Minibinder variants against antibiotic biosynthesis monooxygenase

The target is an antibiotic biosynthesis monooxygenase from Eubacteriales.

Target sequence: MSCNAPLYNVNEINVQPGLENSYAKFSHKLNEYLKAKYGEYYIGLELYKNKKKSTKFFVVASYKDKRGIENAAEVIGDDIRRIYDKVWGDKVKRTSIFAFVDYTRLIPPQKNR

Starting minibinder sequence: SLLDVLRDRFGDDLKEVSIDKDNIITFIVEKGGIRLSGKFDLDKKIARIHSNLPVSFAMDLVVELVETLNEVVKAYNQ

Modelled complex:
Amino acid sequence: MSCNAPLYNVNEINVQPGLENSYAKFSHKLNEYLKAKYGEYYIGLELYKNKKKSTKFFVVASYKDKRGIENAAEVIGDDIRRIYDKVWGDKVKRTSIFAFVDYTRLIPPQKNR
Amino acid sequence: SLLDVLRDRFGDDLKEVSIDKDNIITFIVEKGGIRLSGKFDLDKKIARIHSNLPVSFAMDLVVELVETLNEVVKAYNQ
């Protein structure tokens, strides 16, 4: 890996009871769509189930940490919101903070720009 | 205040918190050897968070922080 580790976007997902499997299948299809359409910035997603509440998930999406990522994330985020609204309406609640989390420090540290 | 949402959740683990005139919240949360530092743009709802450890080790704290930032946004929009 180069000295720019991926950025991770973490989202909380709550689905109506009974939609857990449908949502998991949807998340895999969404991953394929985003890779195909936004591959310049988008790497992939991983889906995590909450141990205590079967209707709760976390989606951890990975993005390339390169120039333009914050503007690209806005465009990608709008498309994801449109898809969620169209497919699920209010049956799936997605908390919409785009929180990029990274671990880019080396020892000793050396930063790109 | 909006910053009280973060203070109430993290207590002494919140090492730094401030908000500037552009509604950018700067914070540092440190718990169990994991240090999350960063900025949250309250208007754009975008956070950039740096972890001192690989994100997989920090995931529980990251989730707690993001959930708390969602609460800040809810309070801001009221």

All structures and outcomes here come from a computational prediction of the interface, and none has been checked by experiment.

The first mutant is S51K/N52D. In the starting binder, S51 on strand 4 makes a backbone hydrogen bond with target D102, and N52 in the following loop grazes target Y103. The pair is disfavored by the calculation, and the start remains the running best. The mutant cannot be placed reliably on the target, so there are no contacts to show which new charge is the problem.

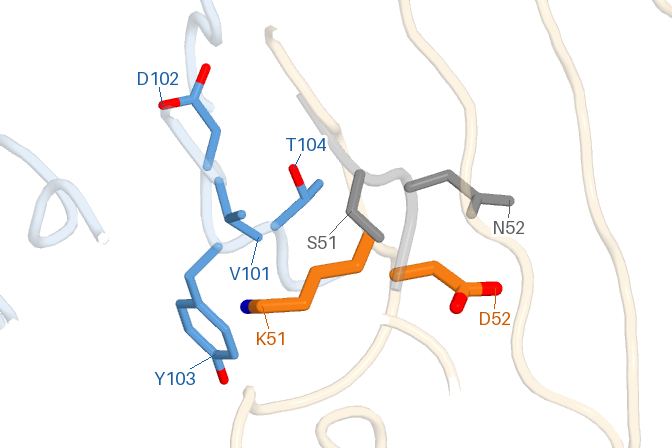
S51K/N52D beside target V101, D102, Y103 and T104, with old side chains in gray, new ones in orange and target residues in blue. The close-ups each come from a single predicted structure, whose polar contacts are dashed; only those that persist from model to model count as bonds in the text.

L53Y/V63R changes a binder loop leucine that lightly touches target Y103 and a helix 2 valine that rests against target F58. The result is a predicted loss, again with an uncertain binding geometry. A long, charged arginine may be a poor substitute for valine against an aromatic ring, although the bulky tyrosine could also be responsible.

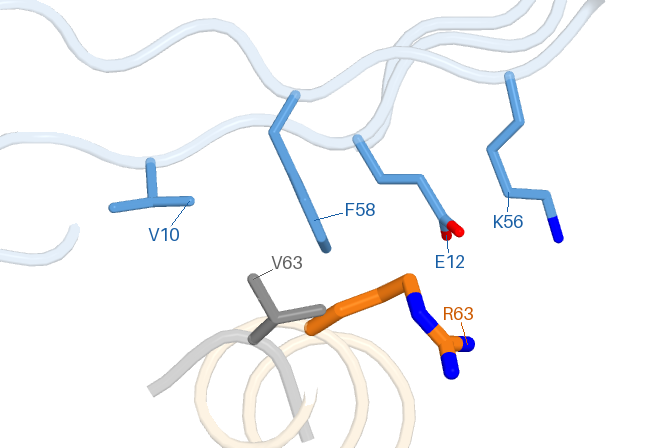
V63R with target V10, E12, K56 and F58.

V62R alters a single helix 2 residue, which sits against target V10 and V101. It is predicted to diminish binding, and no dependable arrangement of the complex emerges. The two target valines offer nothing to pair with a charge, so this position probably needs a nonpolar side chain.

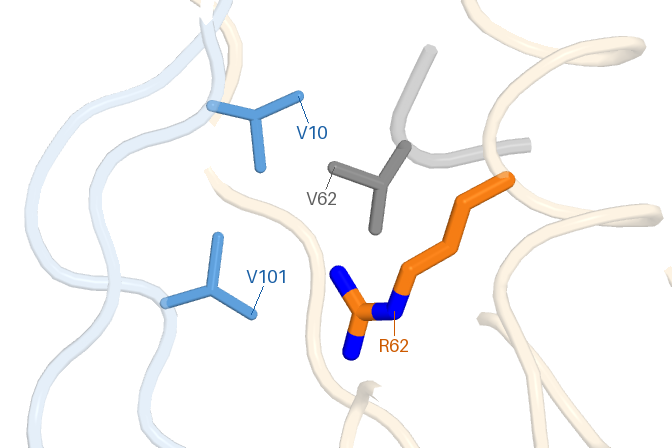
V62R with target V10 and V101.

I46M replaces a strand 4 residue that has only marginal contact with target F98 and F100. The modelled interaction is essentially unchanged, and the mutation is not kept. Methionine reaches target E70, but a flexible nonpolar chain lying against an acidic residue apparently adds little.

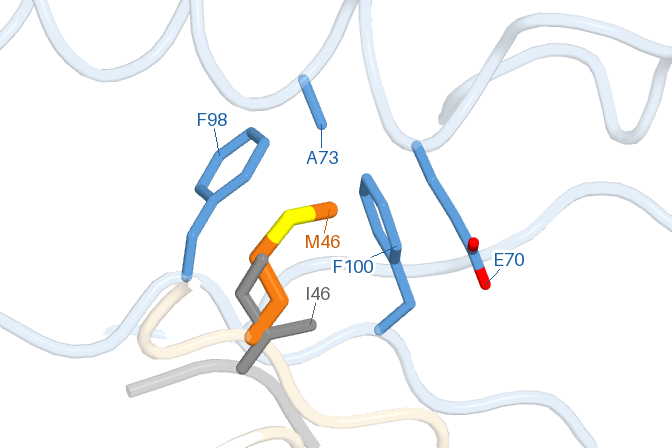
I46M with target E70, A73, F98 and F100.

In L53V/S56P, the old leucine brushes target Y103, while the serine, early in helix 2, has no consistent partner on the target. This is a large predicted gain, and the mutant becomes the running best. V53 still only brushes Y103, but P56 now packs against target Y8. Binder K45 also gains contact with target I97, and binder V55 with target Y103. Proline fits well against aromatic rings and near the start of a helix, so it may both add a contact and steady the backbone. Its share of the gain cannot be separated from that of L53V.

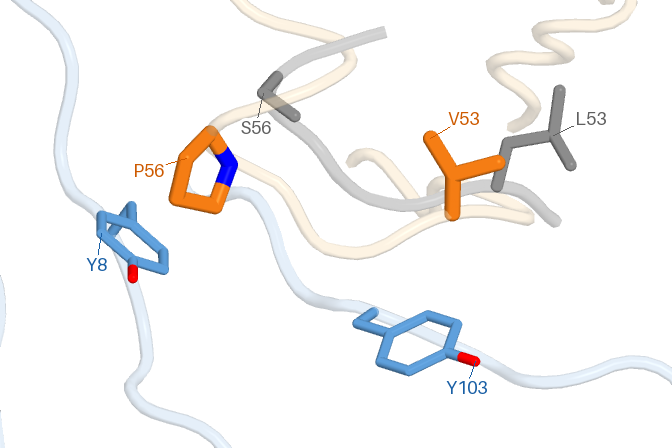
L53V/S56P with target Y8 and Y103.

P54I/N70S is made on this new background. Binder P54 lies against target Y103, while binder N70 hydrogen-bonds to target E12 and T95 and packs against T95 and I97. The modelled interaction gets much weaker. I54 keeps the Y103 contact, but S70 retains only I97 and forms neither hydrogen bond. Binder H50 picks up target Y103, whereas binder V55 loses target D102 and Y103, and P56 comes away from target Y8. Serine is probably too short to stand in for asparagine, and a shift around the loop may add to the cost.

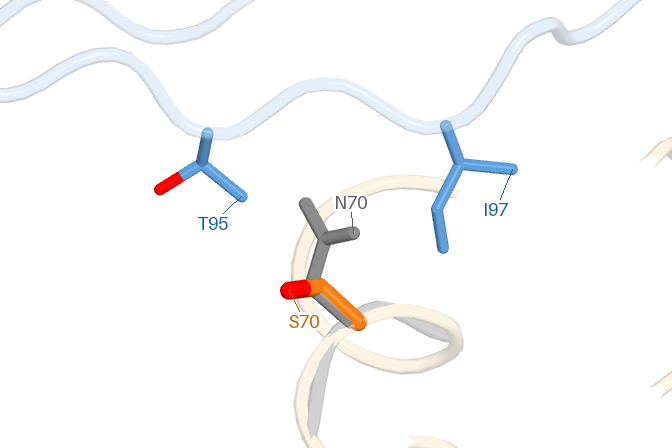
N70S with target T95 and I97, with the old binder superimposed on the new pose.

V62S/V73M changes two helix 2 valines, the first packed against target V10 and V101 and the second just reaching target S96 and I97. The calculation strongly disfavors the pair and gives it no trustworthy placement. As with V62R, a polar group facing the two target valines is a plausible cause, though V73M may contribute.

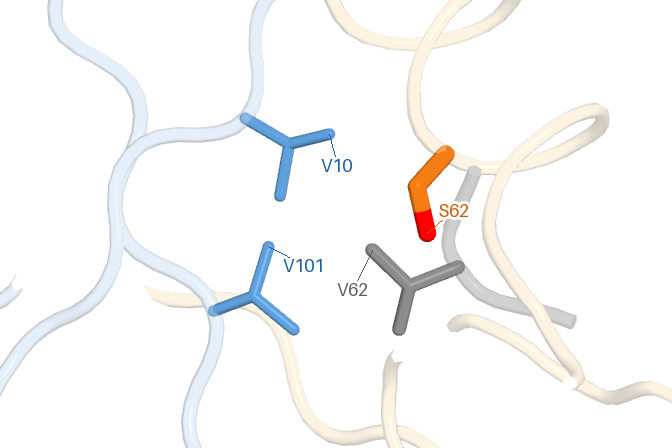
V62S with target V10 and V101.

K45R/P54A involves binder K45, which packs against target I97 and pairs its backbone with target F98, and the loop proline that rests on target Y103. It is predicted to destabilize the complex considerably. R45 preserves the lysine's contacts and adds target S96, while A54 hardly reaches Y103. The reduced packing on that tyrosine is the more visible explanation, but neither mutation is tested alone.

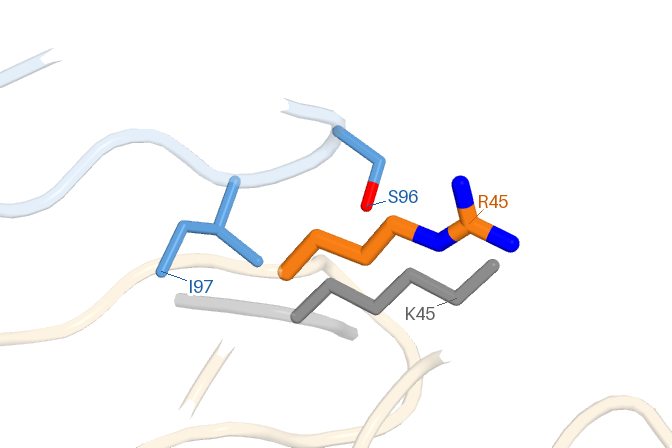
K45R with target S96 and I97.

V63I adds a carbon to the helix 2 valine that contacts target F58. Predicted binding stays about the same, so the running best keeps its valine. Isoleucine touches target Y48 as well as F58, with no clear benefit from the extra contact in this comparison.

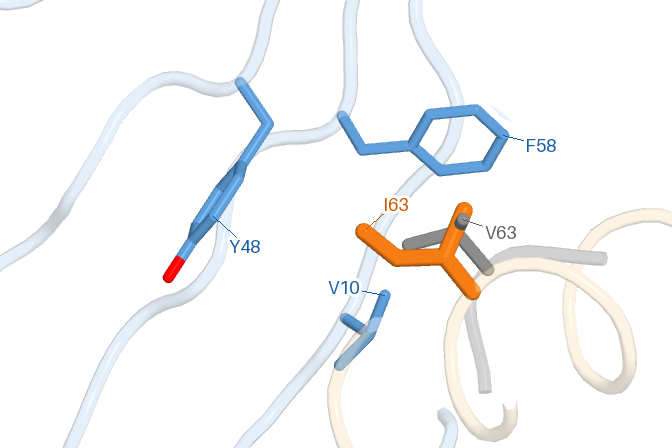
V63I with target V10, Y48 and F58.

Both mutations of A47L/H50M lie on strand 4. Binder A47 makes backbone hydrogen bonds with target F98 and F100 and sits against A99, and binder H50 hydrogen-bonds to target D102 and T104. The outcome is a large predicted loss. L47 holds the same contacts as alanine, but M50 merely packs against T104. Binder K45 also loses target I97, and binder V55 loses target D102 and Y103. The missing histidine hydrogen bonds probably matter, and the larger leucine may disturb the fit along the strand.

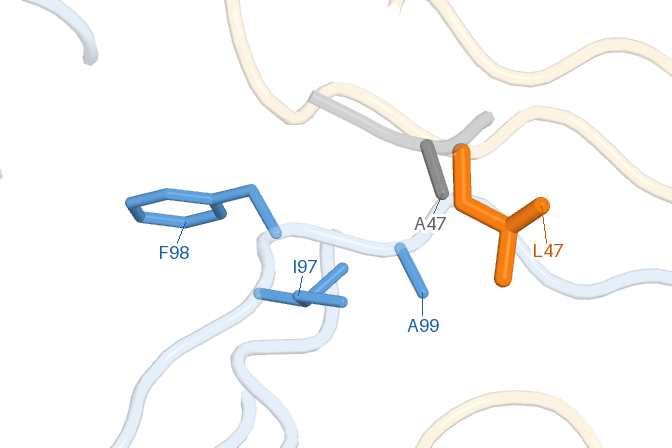
A47L with target I97, F98 and A99.

A47I/M59F changes the same alanine, next to target A99, together with the helix 2 methionine that lies on target Y48 and V60. It is predicted to diminish binding sharply, and the binder's position becomes uncertain. Crowding is a reasonable guess at either site, since isoleucine branches close to the paired backbone and phenylalanine is less adaptable than methionine.

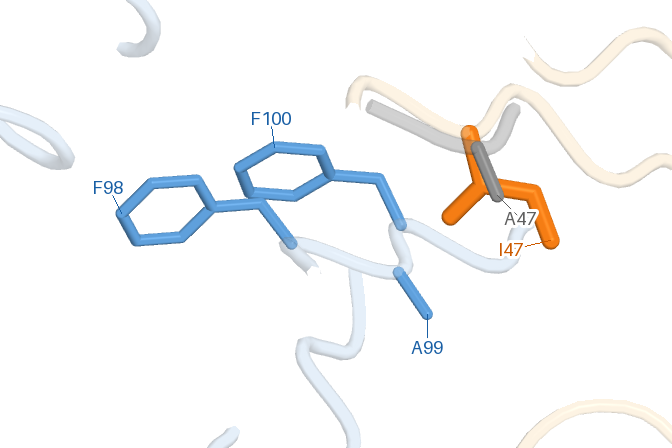
A47I with target F98, A99 and F100, with the mutant superimposed on the earlier design's pose.

N52I replaces a loop asparagine that only skims target Y103 and T104. The modelled interaction becomes far weaker. Isoleucine skims the same residues plus target L106, so the contacts do not explain the result. Asparagine may support a loop conformation that a branched side chain adopts poorly.

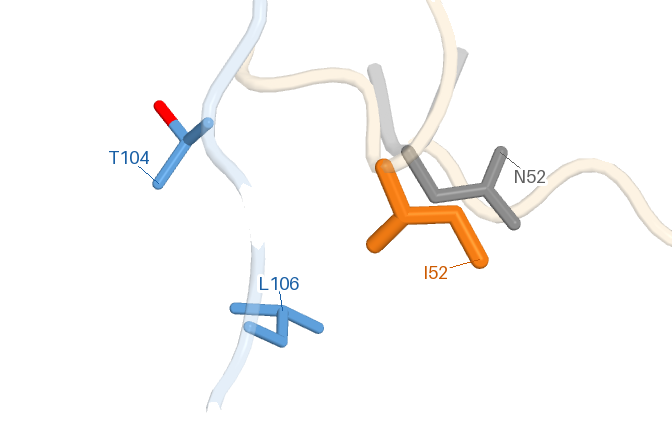
N52I with target T104 and L106.

F40L/P54L puts leucine in place of the strand 3 phenylalanine that packs against target I97 and the loop proline that packs against target Y103. The pair is favored by the calculation and joins L53V/S56P in the running best. L40 has only a faint contact with I97, L54 stays on Y103, and binder V66 gains target A99. Leucine may cover the tyrosine better, or the smaller residue at position 40 may let helix 2 settle closer to the target.

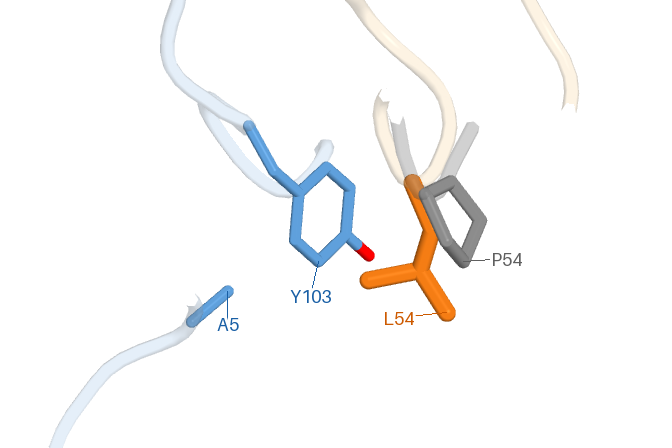
P54L with target A5 and Y103.

A47S/N52D alters the strand alanine that sits on target A99 and pairs with F98 and F100, along with the loop asparagine near target Y103 and T104. It is predicted to destabilize the complex greatly. S47 keeps the alanine's contacts, and D52 lightly touches target T104 and L106. Farther away, binder M59 loses target Y48 and binder E67 loses target F58. A hydroxyl in a nonpolar spot could be costly, as could a new negative charge in the vicinity of target D102.

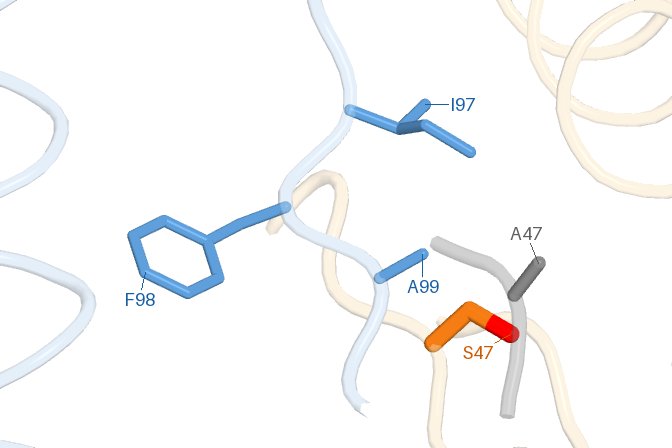
A47S with target I97, F98 and A99.

V63I is now made in the running best that carries F40L/P54L, where the valine still rests on target F58. It is predicted to boost binding and is carried forward. Isoleucine again spans target Y48 and F58, while a salt bridge between binder R48 and target E70 disappears. The same aromatic contacts make no clear difference on the earlier background, which suggests that their value depends on how F40L/P54L seats the helix.

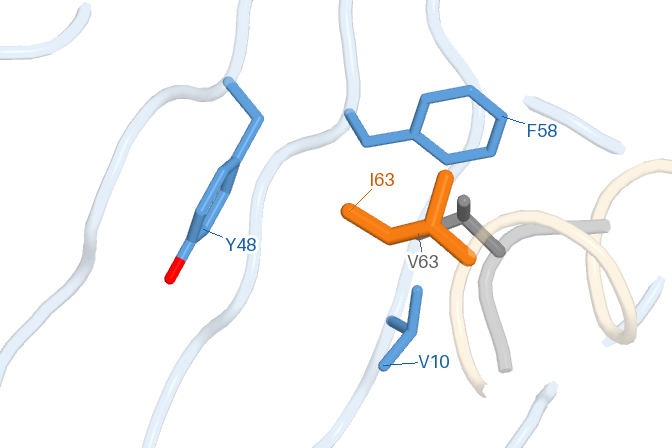
V63I with target V10, Y48 and F58.

H50F exchanges the strand 4 histidine, which hydrogen-bonds to target D102 and T104 and also packs against T104, for another ring. The modelled interaction gets weaker, and the histidine stays. Phenylalanine lies against both target residues but cannot hydrogen-bond through its side chain. Together with the mutant containing H50M, this suggests that nonpolar packing does not replace the polar contacts here.

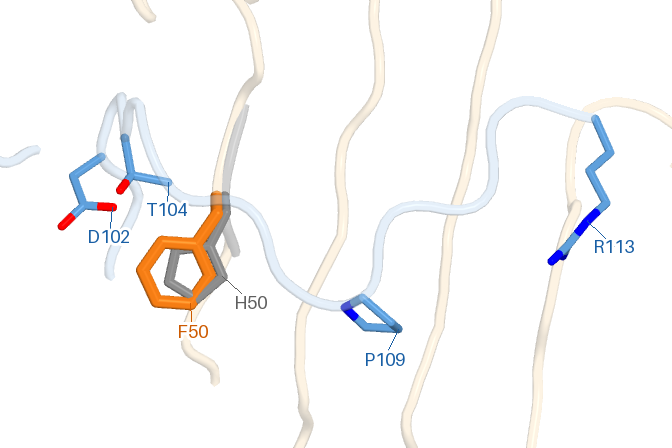
H50F with target D102, T104, P109 and R113.

The best design overall is F40L/L53V/P54L/S56P/V63I. It shows a large predicted gain over the start, and its interface is modelled with confidence.

Final sequence: SLLDVLRDRFGDDLKEVSIDKDNIITFIVEKGGIRLSGKLDLDKKIARIHSNVLVPFAMDLVIELVETLNEVVKAYNQ

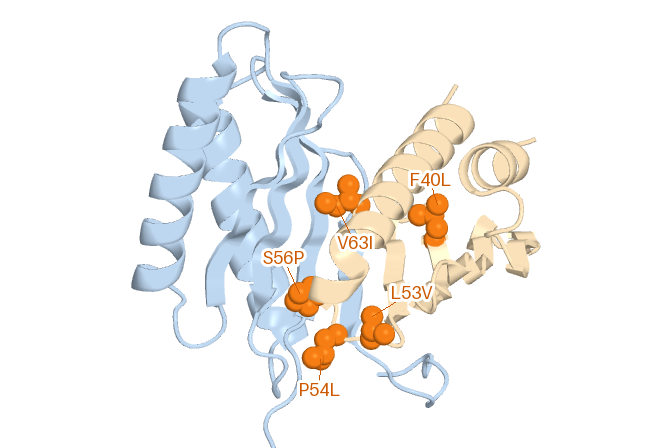
The whole final complex, with the target in pale blue, the binder in pale orange and the side chains that differ from the start as orange spheres.

The predictions favor a binder that pairs a strand with the target and lays a helix alongside it. The backbones of binder K45, A47, I49 and S51 hydrogen-bond along target F98, F100, D102 and T104. On that strand, position 50 is best served by a side chain such as histidine that can hydrogen-bond to target D102 and T104. Alanine is the safest choice at position 47, although its larger and more polar replacements are all tested alongside other mutations.

In the loop and helix, the favored contacts are mostly nonpolar: binder L54 on target Y103, V55 and P56 on target Y8, M59 on target Y48 and V60, V62 on target V101, and V66 on target V10 and A99. Binder I63 bridges target Y48 and F58, with a predicted benefit seen only once F40L/P54L is present. Farther along the helix, binder E67 forms a salt bridge with target K56, and binder N70 hydrogen-bonds to target E12.

The single mutants argue against arginine at binder position 62, isoleucine at 52 and phenylalanine at 50. With less certainty, the double mutants also argue against serine at 62 or 70, arginine at 63, aspartate at 52, and alanine or isoleucine at 54. Binder N52 is worth keeping even though it hardly touches the target, and L53V/S56P and F40L/P54L are best carried over as pairs, since that is how the calculation favors them.